The target is a phosphoesterase from an archaeon of the TACK group, and the sequence used here may be just one domain of the protein.

Target sequence: MLVMVMSDTHGELDNLKSILPRIREINPDLVVHLGDNYEDAELLRDFPLLRVPGVYESYYSKPEVPNRIILNLSGWLSLLTHSHLRHENDLPWDPDPQDLVRRKAVDLIIHGHTHIPRAELIEGVVYINPGHMKKEDKKGYPPTFSLIEAEEELKVRIIELSGRVMLEKSFTRK

The starting design is a 65-residue minibinder: MLITVKGEKYGPFYIYILKNSSEEEQEPLIELGIDYLKEFYPDYSDEELLEIVLDQIEAAEDDNQ

Predicted complex (target, then binder):
Amino acid sequence: MLVMVMSDTHGELDNLKSILPRIREINPDLVVHLGDNYEDAELLRDFPLLRVPGVYESYYSKPEVPNRIILNLSGWLSLLTHSHLRHENDLPWDPDPQDLVRRKAVDLIIHGHTHIPRAELIEGVVYINPGHMKKEDKKGYPPTFSLIEAEEELKVRIIELSGRVMLEKSFTRK
Amino acid sequence: MLITVKGEKYGPFYIYILKNSSEEEQEPLIELGIDYLKEFYPDYSDEELLEIVLDQIEAAEDDNQ
Repeated sequence: MLVMVMSDTHGELDNLKSILPRIREINPDLVVHLGDNYEDAELLRDFPLLRVPGVYESYYSKPEVPNRIILNLSGWLSLLTHSHLRHENDLPWDPDPQDLVRRKAVDLIIHGHTHIPRAELIEGVVYINPGHMKKEDKKGYPPTFSLIEAEEELKVRIIELSGRVMLEKSFTRK
Repeated sequence: MLITVKGEKYGPFYIYILKNSSEEEQEPLIELGIDYLKEFYPDYSDEELLEIVLDQIEAAEDDNQ
């Protein structure tokens, strides 16, 4: 199963528009946008899209909009969330990401918010952050997205808009 | 996925079942949904909670139009 993940576009749509032909060529089984901003993912509406809002967006306070999504990516029990930590703006029904970890309910947390590209295993859970899609970012990371190949092995790439692979890691389920 | 109450979606979990998921892929999500709903609906039987989770799966299949 091939999943393409992006996050933190912050209303800067030029980079997102520039990769639309690449998304069509890759033809992923799922496209994910992790918020900041929820409406930026309207450019992705013709793909098999799942999206969550950022913690400070007006969409985050709307109960009809899922702030977190739990799904099974080819045997990887996965959480889609903007923040990998509980946030004061969470709705009463929103699952706490770290409670899901403590309960062993998820193998994989896919998150944004920090603008820092990430792929690491911590205490049995893989954490993935695709980075941001802005033109520039205060933390100095270039715009990136992630490709996740979820099979018996989880293969994660974090890719710059040029196609350069910034980070590539593989994980096995316990 | 939110449970539906009076035409509104509510619930403790946002469970999503991918199209063409196998029974083996669905089972852990269904179990998680039941366990989490028990925390918010302690007076519901396991059968009632299962029905709610299965209704959420069916609703999710219809929501992405």

The site centers on a target strand running from I69 to L73, bordered by loop residues such as P63, W93 and P95 and by helical R103. The binder lays a loop along this strand, pairing backbone to backbone, and sets its first helix alongside.

All structures here are computed, and every gain, loss or tie is likewise an estimate, not a measurement. Each round tests one binder mutation against the working design, the best so far.

## Round 1: P28->V

P28->V ranks worse than the starting design. In the binder's first helix, proline rests against target L77, and valine keeps that contact. Binder E25 even adds contacts with target N72 and S74, so the loss may reflect proline's particular shape or rigidity.

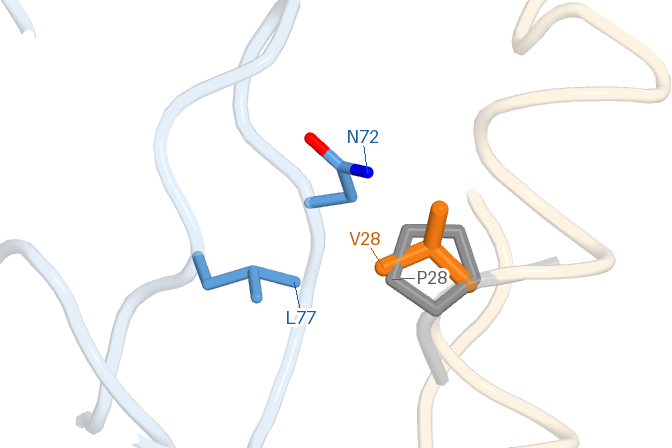
P28->V beside target N72 and L77, with the old side chain gray, the new one orange and target residues blue. Dashes in these pictures mark polar contacts in a single prediction; some don't hold up in repeat predictions, and the text doesn't count them.

## Round 2: Y36->V

Y36->V is predicted to be deleterious. Further along the helix, tyrosine lies against target P95, a favorable pairing of rings. Valine only grazes target P95, L100 and R103, and is probably too short to fill the space.

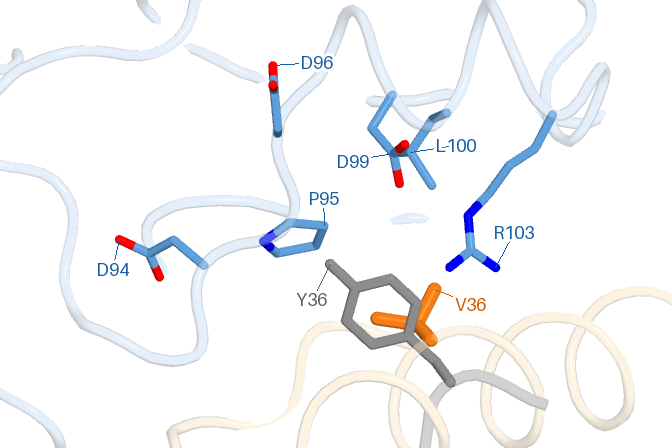
Y36->V with target P95, L100 and R103.

## Round 3: G11->T

With G11->T, the design ranks worse. Glycine, in the binder's second strand, hardly reaches target W93, whereas threonine meets target P63. The new contact brings no benefit, perhaps because the backbone here needs glycine's freedom.

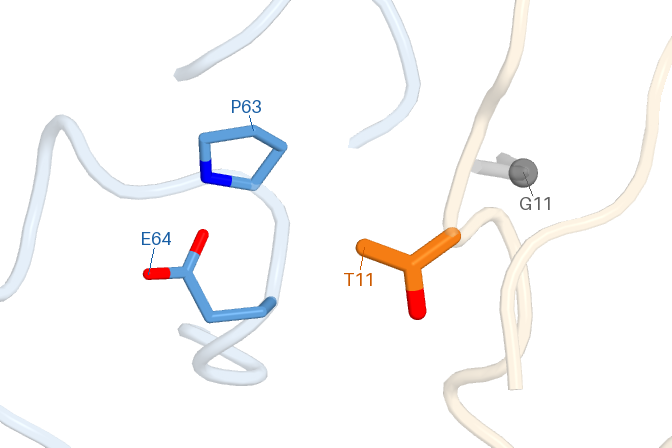
G11->T near target P63 and E64, with the old binder overlaid on the new pose.

## Round 4: Y14->H

Y14->H is predicted to be neutral, so tyrosine stays. In the binder loop, histidine preserves tyrosine's contact with target R68 and its hydrogen bonds to D94 and the I70 backbone, while adding contact with P95. A smaller polar ring appears able to do the same job.

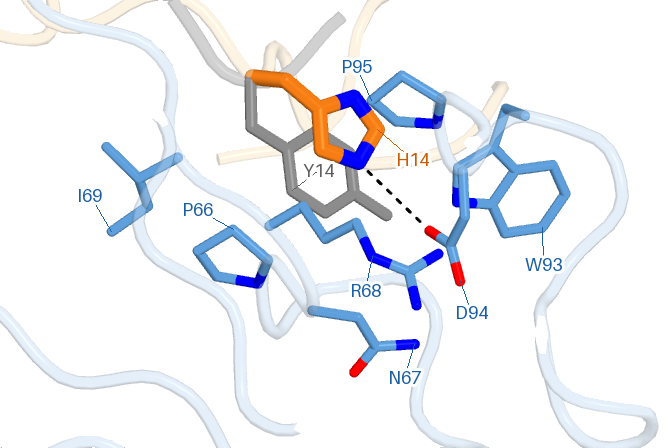
Y14->H among target R68, D94 and P95.

## Round 5: P12->L

P12->L ranks better and enters the working design. In the second strand, proline skims target W93 and D94, and leucine skims only W93. Elsewhere, binder L2 gains a backbone hydrogen bond to target P63 and contact with W93, and binder Y14 bonds to the target R68 backbone. Binder L18, L29 and F40 lose contact with target L71, L77 and W93, respectively. Removing proline may let the strands settle more favorably.

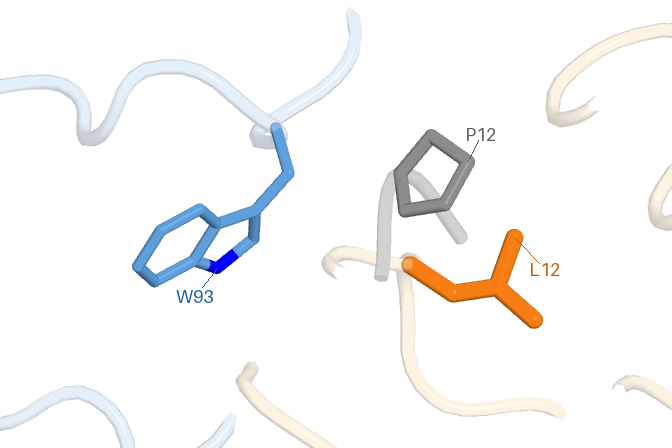
P12->L next to target W93.

## Round 6: L18->M

The prediction for L18->M is beneficial, and it is carried forward with L12. At this loop position, leucine contacts target M1 and L73, while methionine retains only M1. However, binder L29 regains target L77, and binder L32 reaches target L100. The flexible methionine may allow the helix to seat better.

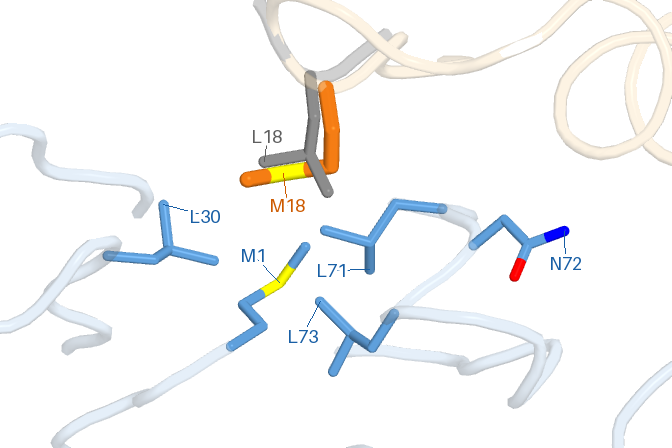
L18->M with target M1, L30, L71 and L73.

## Round 7: P28->A

P28->A ranks far worse. Alanine cannot maintain proline's contact with target L77. Binder E25 trades its hydrogen bond to target N72 for one to G75, and binder L32 loses target L100. Alanine suits helices, but seems too small to cover this hydrophobic spot.

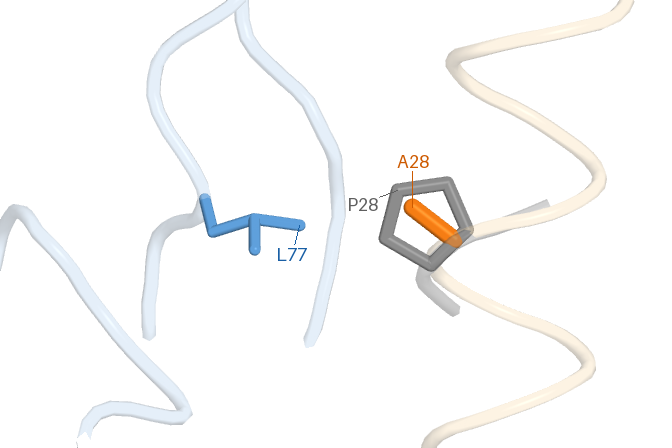
P28->A facing target L77.

## Round 8: G11->Y

G11->Y is predicted to be strongly deleterious. Tyrosine makes firm contact with target W93, which glycine only brushes, but binder L2 loses its own contact with that tryptophan. As with threonine, adding a side chain may disturb the local geometry.

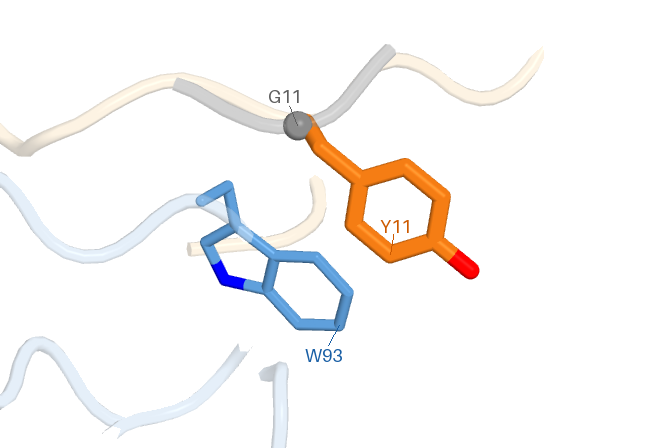
G11->Y beside target W93.

## Round 9: P28->I

The P28->I variant ranks worse. Isoleucine preserves contact with target L77, yet binder E25 again switches from target N72 to G75, and binder L29 and L32 lose target I70 and L100. Covering L77 apparently limits the damage, while proline may also position the helix.

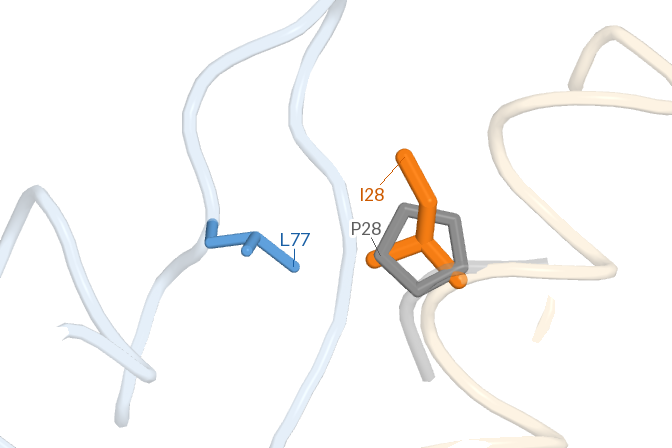
P28->I next to target L77.

## Round 10: M1->K

M1->K, at the binder's N terminus, ranks much worse. Methionine lightly touches target P63 and W93. Lysine lightly touches P63 and E64, forming no salt bridge with the glutamate, and binder Y36 loses target W93. These small changes do not explain so large a drop.

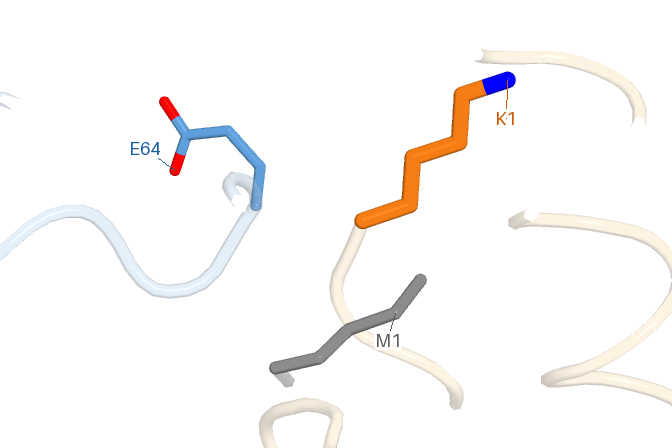
Binder M1->K near target E64, with the old binder overlaid on the new pose.

## Round 11: L12->V

L12->V is predicted to be beneficial, so the working design now carries V12 and M18. Valine, like leucine, makes only glancing contact with target W93. Binder M1 gains target E64 and binder F13 gains target L79 and L100, although binder L32 loses L100. Valine's preference for strands may help present the neighboring side chains.

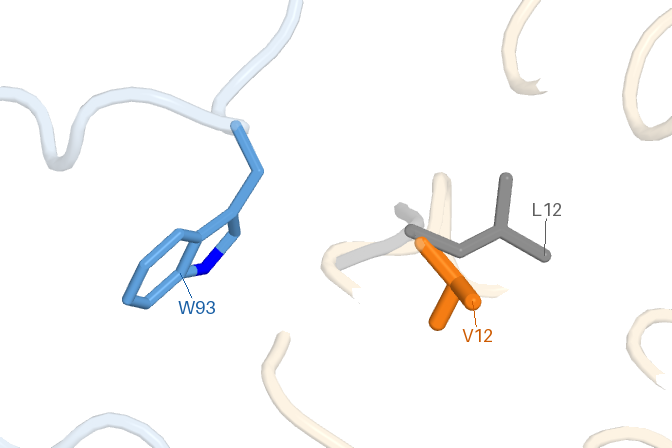
L12->V beside target W93.

## Round 12: Y14->W

Y14->W ranks far worse. In the working design, tyrosine now sits against target P66 and I69. Tryptophan keeps the backbone bond to target I70 but leans on I70 and P95 instead. Binder M1 loses target E64 and P66, and binder L2 loses its bond to target P63. Since histidine was tolerated, the larger ring is the likely problem.

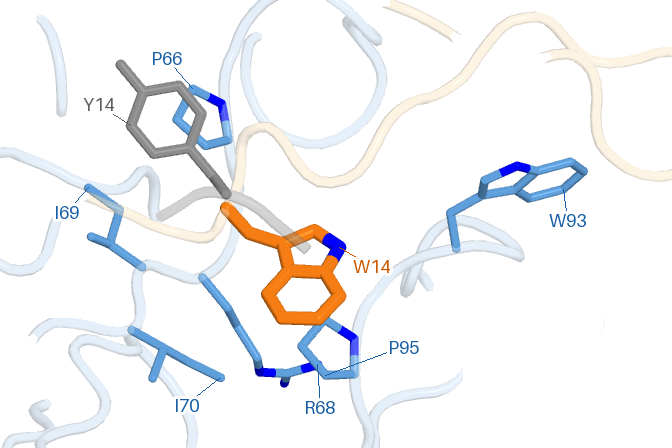
Y14->W among target P66, I69, I70 and P95.

## Round 13: F13->L

F13->L leaves the ranking about the same and is not adopted. From the binder loop, phenylalanine spans target I70, L79, P95 and L100, while leucine reaches only I70 and P95. Binder I15 and L29 also lose target I70. The contacts suggest a cost that the ranking does not show.

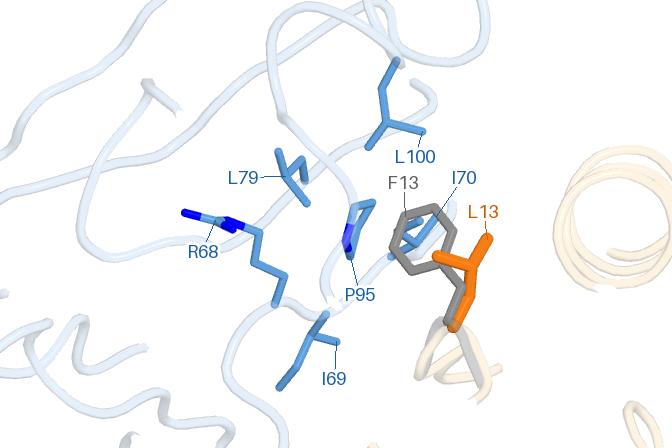
F13->L with target I70, L79, P95 and L100.

## Round 14: E39->K

A strongly deleterious effect is predicted for E39->K. The helix glutamate forms a salt bridge with target R103, whereas lysine places a positive charge beside that arginine, making repulsion the likely cause. Binder M1 also loses target E64 and P66, and binder L2 loses its backbone bond to target P63.

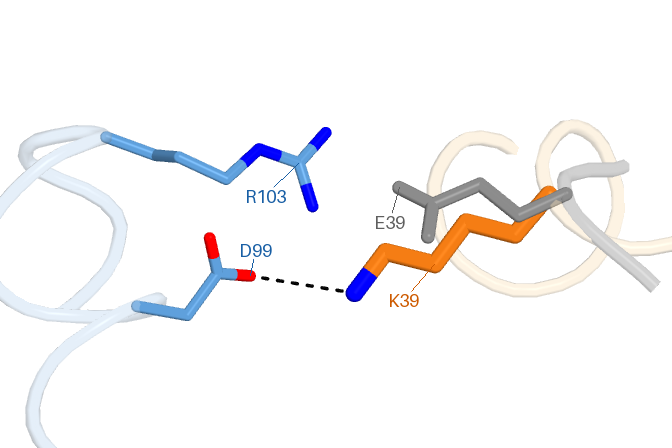
E39->K near target D99 and R103.

## Round 15: L32->I

L32->I is predicted to be neutral, and leucine remains. Leucine reaches from the helix to target I70 and A105, while isoleucine keeps only A105. Binder E39 also comes near the like-charged target D99. The position seems to accept a similar hydrophobic shape.

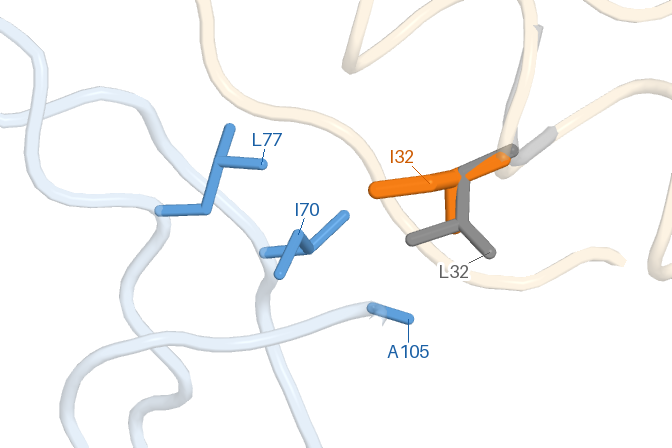
L32->I with target I70, L77 and A105.

## Round 16: G11->D

With G11->D, the design ranks far worse. Aspartate presses against target W93, where glycine hardly touches, but binder M1 loses target E64 and P66, and the binder L2 bond to target P63 disappears. Polar, aromatic and acidic replacements have all ranked worse, suggesting a need for glycine itself.

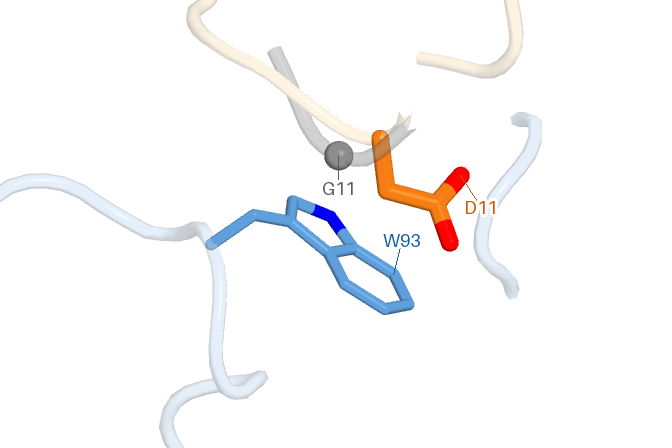
G11->D next to target W93.

## Round 17: L29->R

L29->R is predicted to be highly deleterious. Leucine nestles among target I70, L71, N72 and L77. The arginine variant cannot be placed reliably on the target, so its contacts are unknown. A long, charged side chain probably fits poorly in this largely hydrophobic patch.

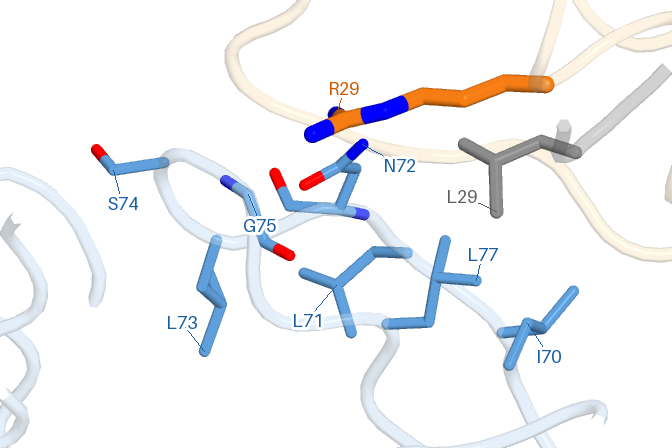
L29->R overlaid on the earlier design's pose, with target I70, L71, N72 and L77.

## Round 18: E25->D

E25->D has an essentially neutral predicted effect, and glutamate is retained. Both helix residues hydrogen-bond to target N72 through the backbone, which may explain why shortening the side chain matters little.

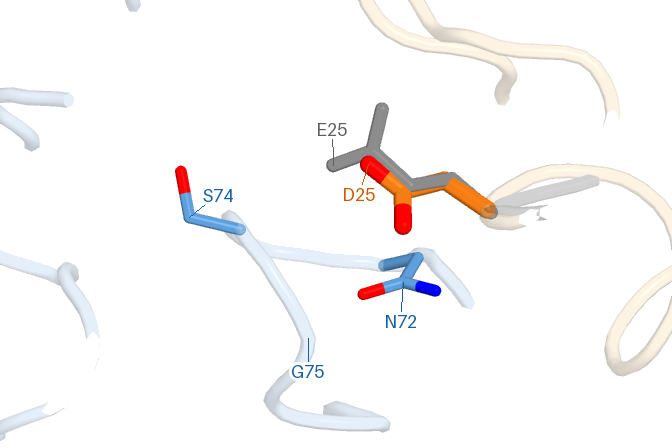
E25->D near target N72, S74 and G75.

## The final design

The best design overall is the one from round 11. It differs from the start by P12->V and L18->M, ranks far better, and has a confidently predicted interface.

Final sequence: MLITVKGEKYGVFYIYIMKNSSEEEQEPLIELGIDYLKEFYPDYSDEELLEIVLDQIEAAEDDNQ

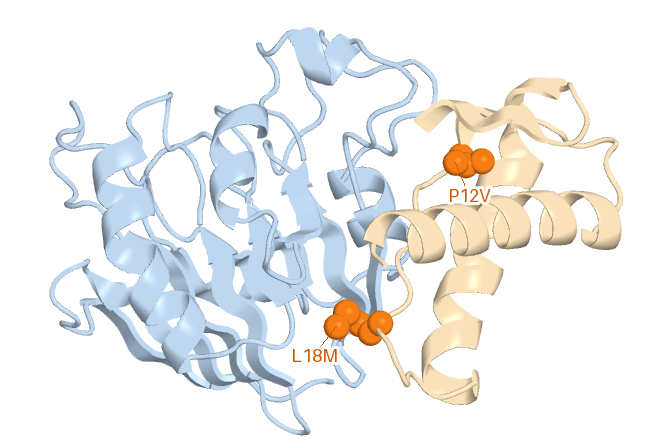
The final complex, with the target pale blue, the binder pale orange and the side chains that differ from the start as orange spheres.

## What this target wants

The predictions favor a binder whose Y14 and Y16 pair with the backbone of target I70, with hydrophobic side chains around them. Binder L29 covers target I70, L71 and L77, while F13 and L32 also meet I70. Leucine is tolerated at 13 and isoleucine at 32. In the helix, the preferred residues are proline at 28 against target L77, a large ring at 36 against target P95, and an acid at 39 opposite target R103. Either acid serves at 25.

Near the edges, the models favor methionine at binder positions 1 and 18, glycine at 11 and valine at 12, along with the backbone bond from binder L2 to target P63. Positions 12 and 18 seem to help indirectly, by improving their neighbors' fit.

The predictions argue against positive charge at binder positions 1, 29 and 39, against shrinking 28 or 36, and against a ring as large as tryptophan at 14. They also discourage adding a side chain at 11, even one that makes a new contact with the target.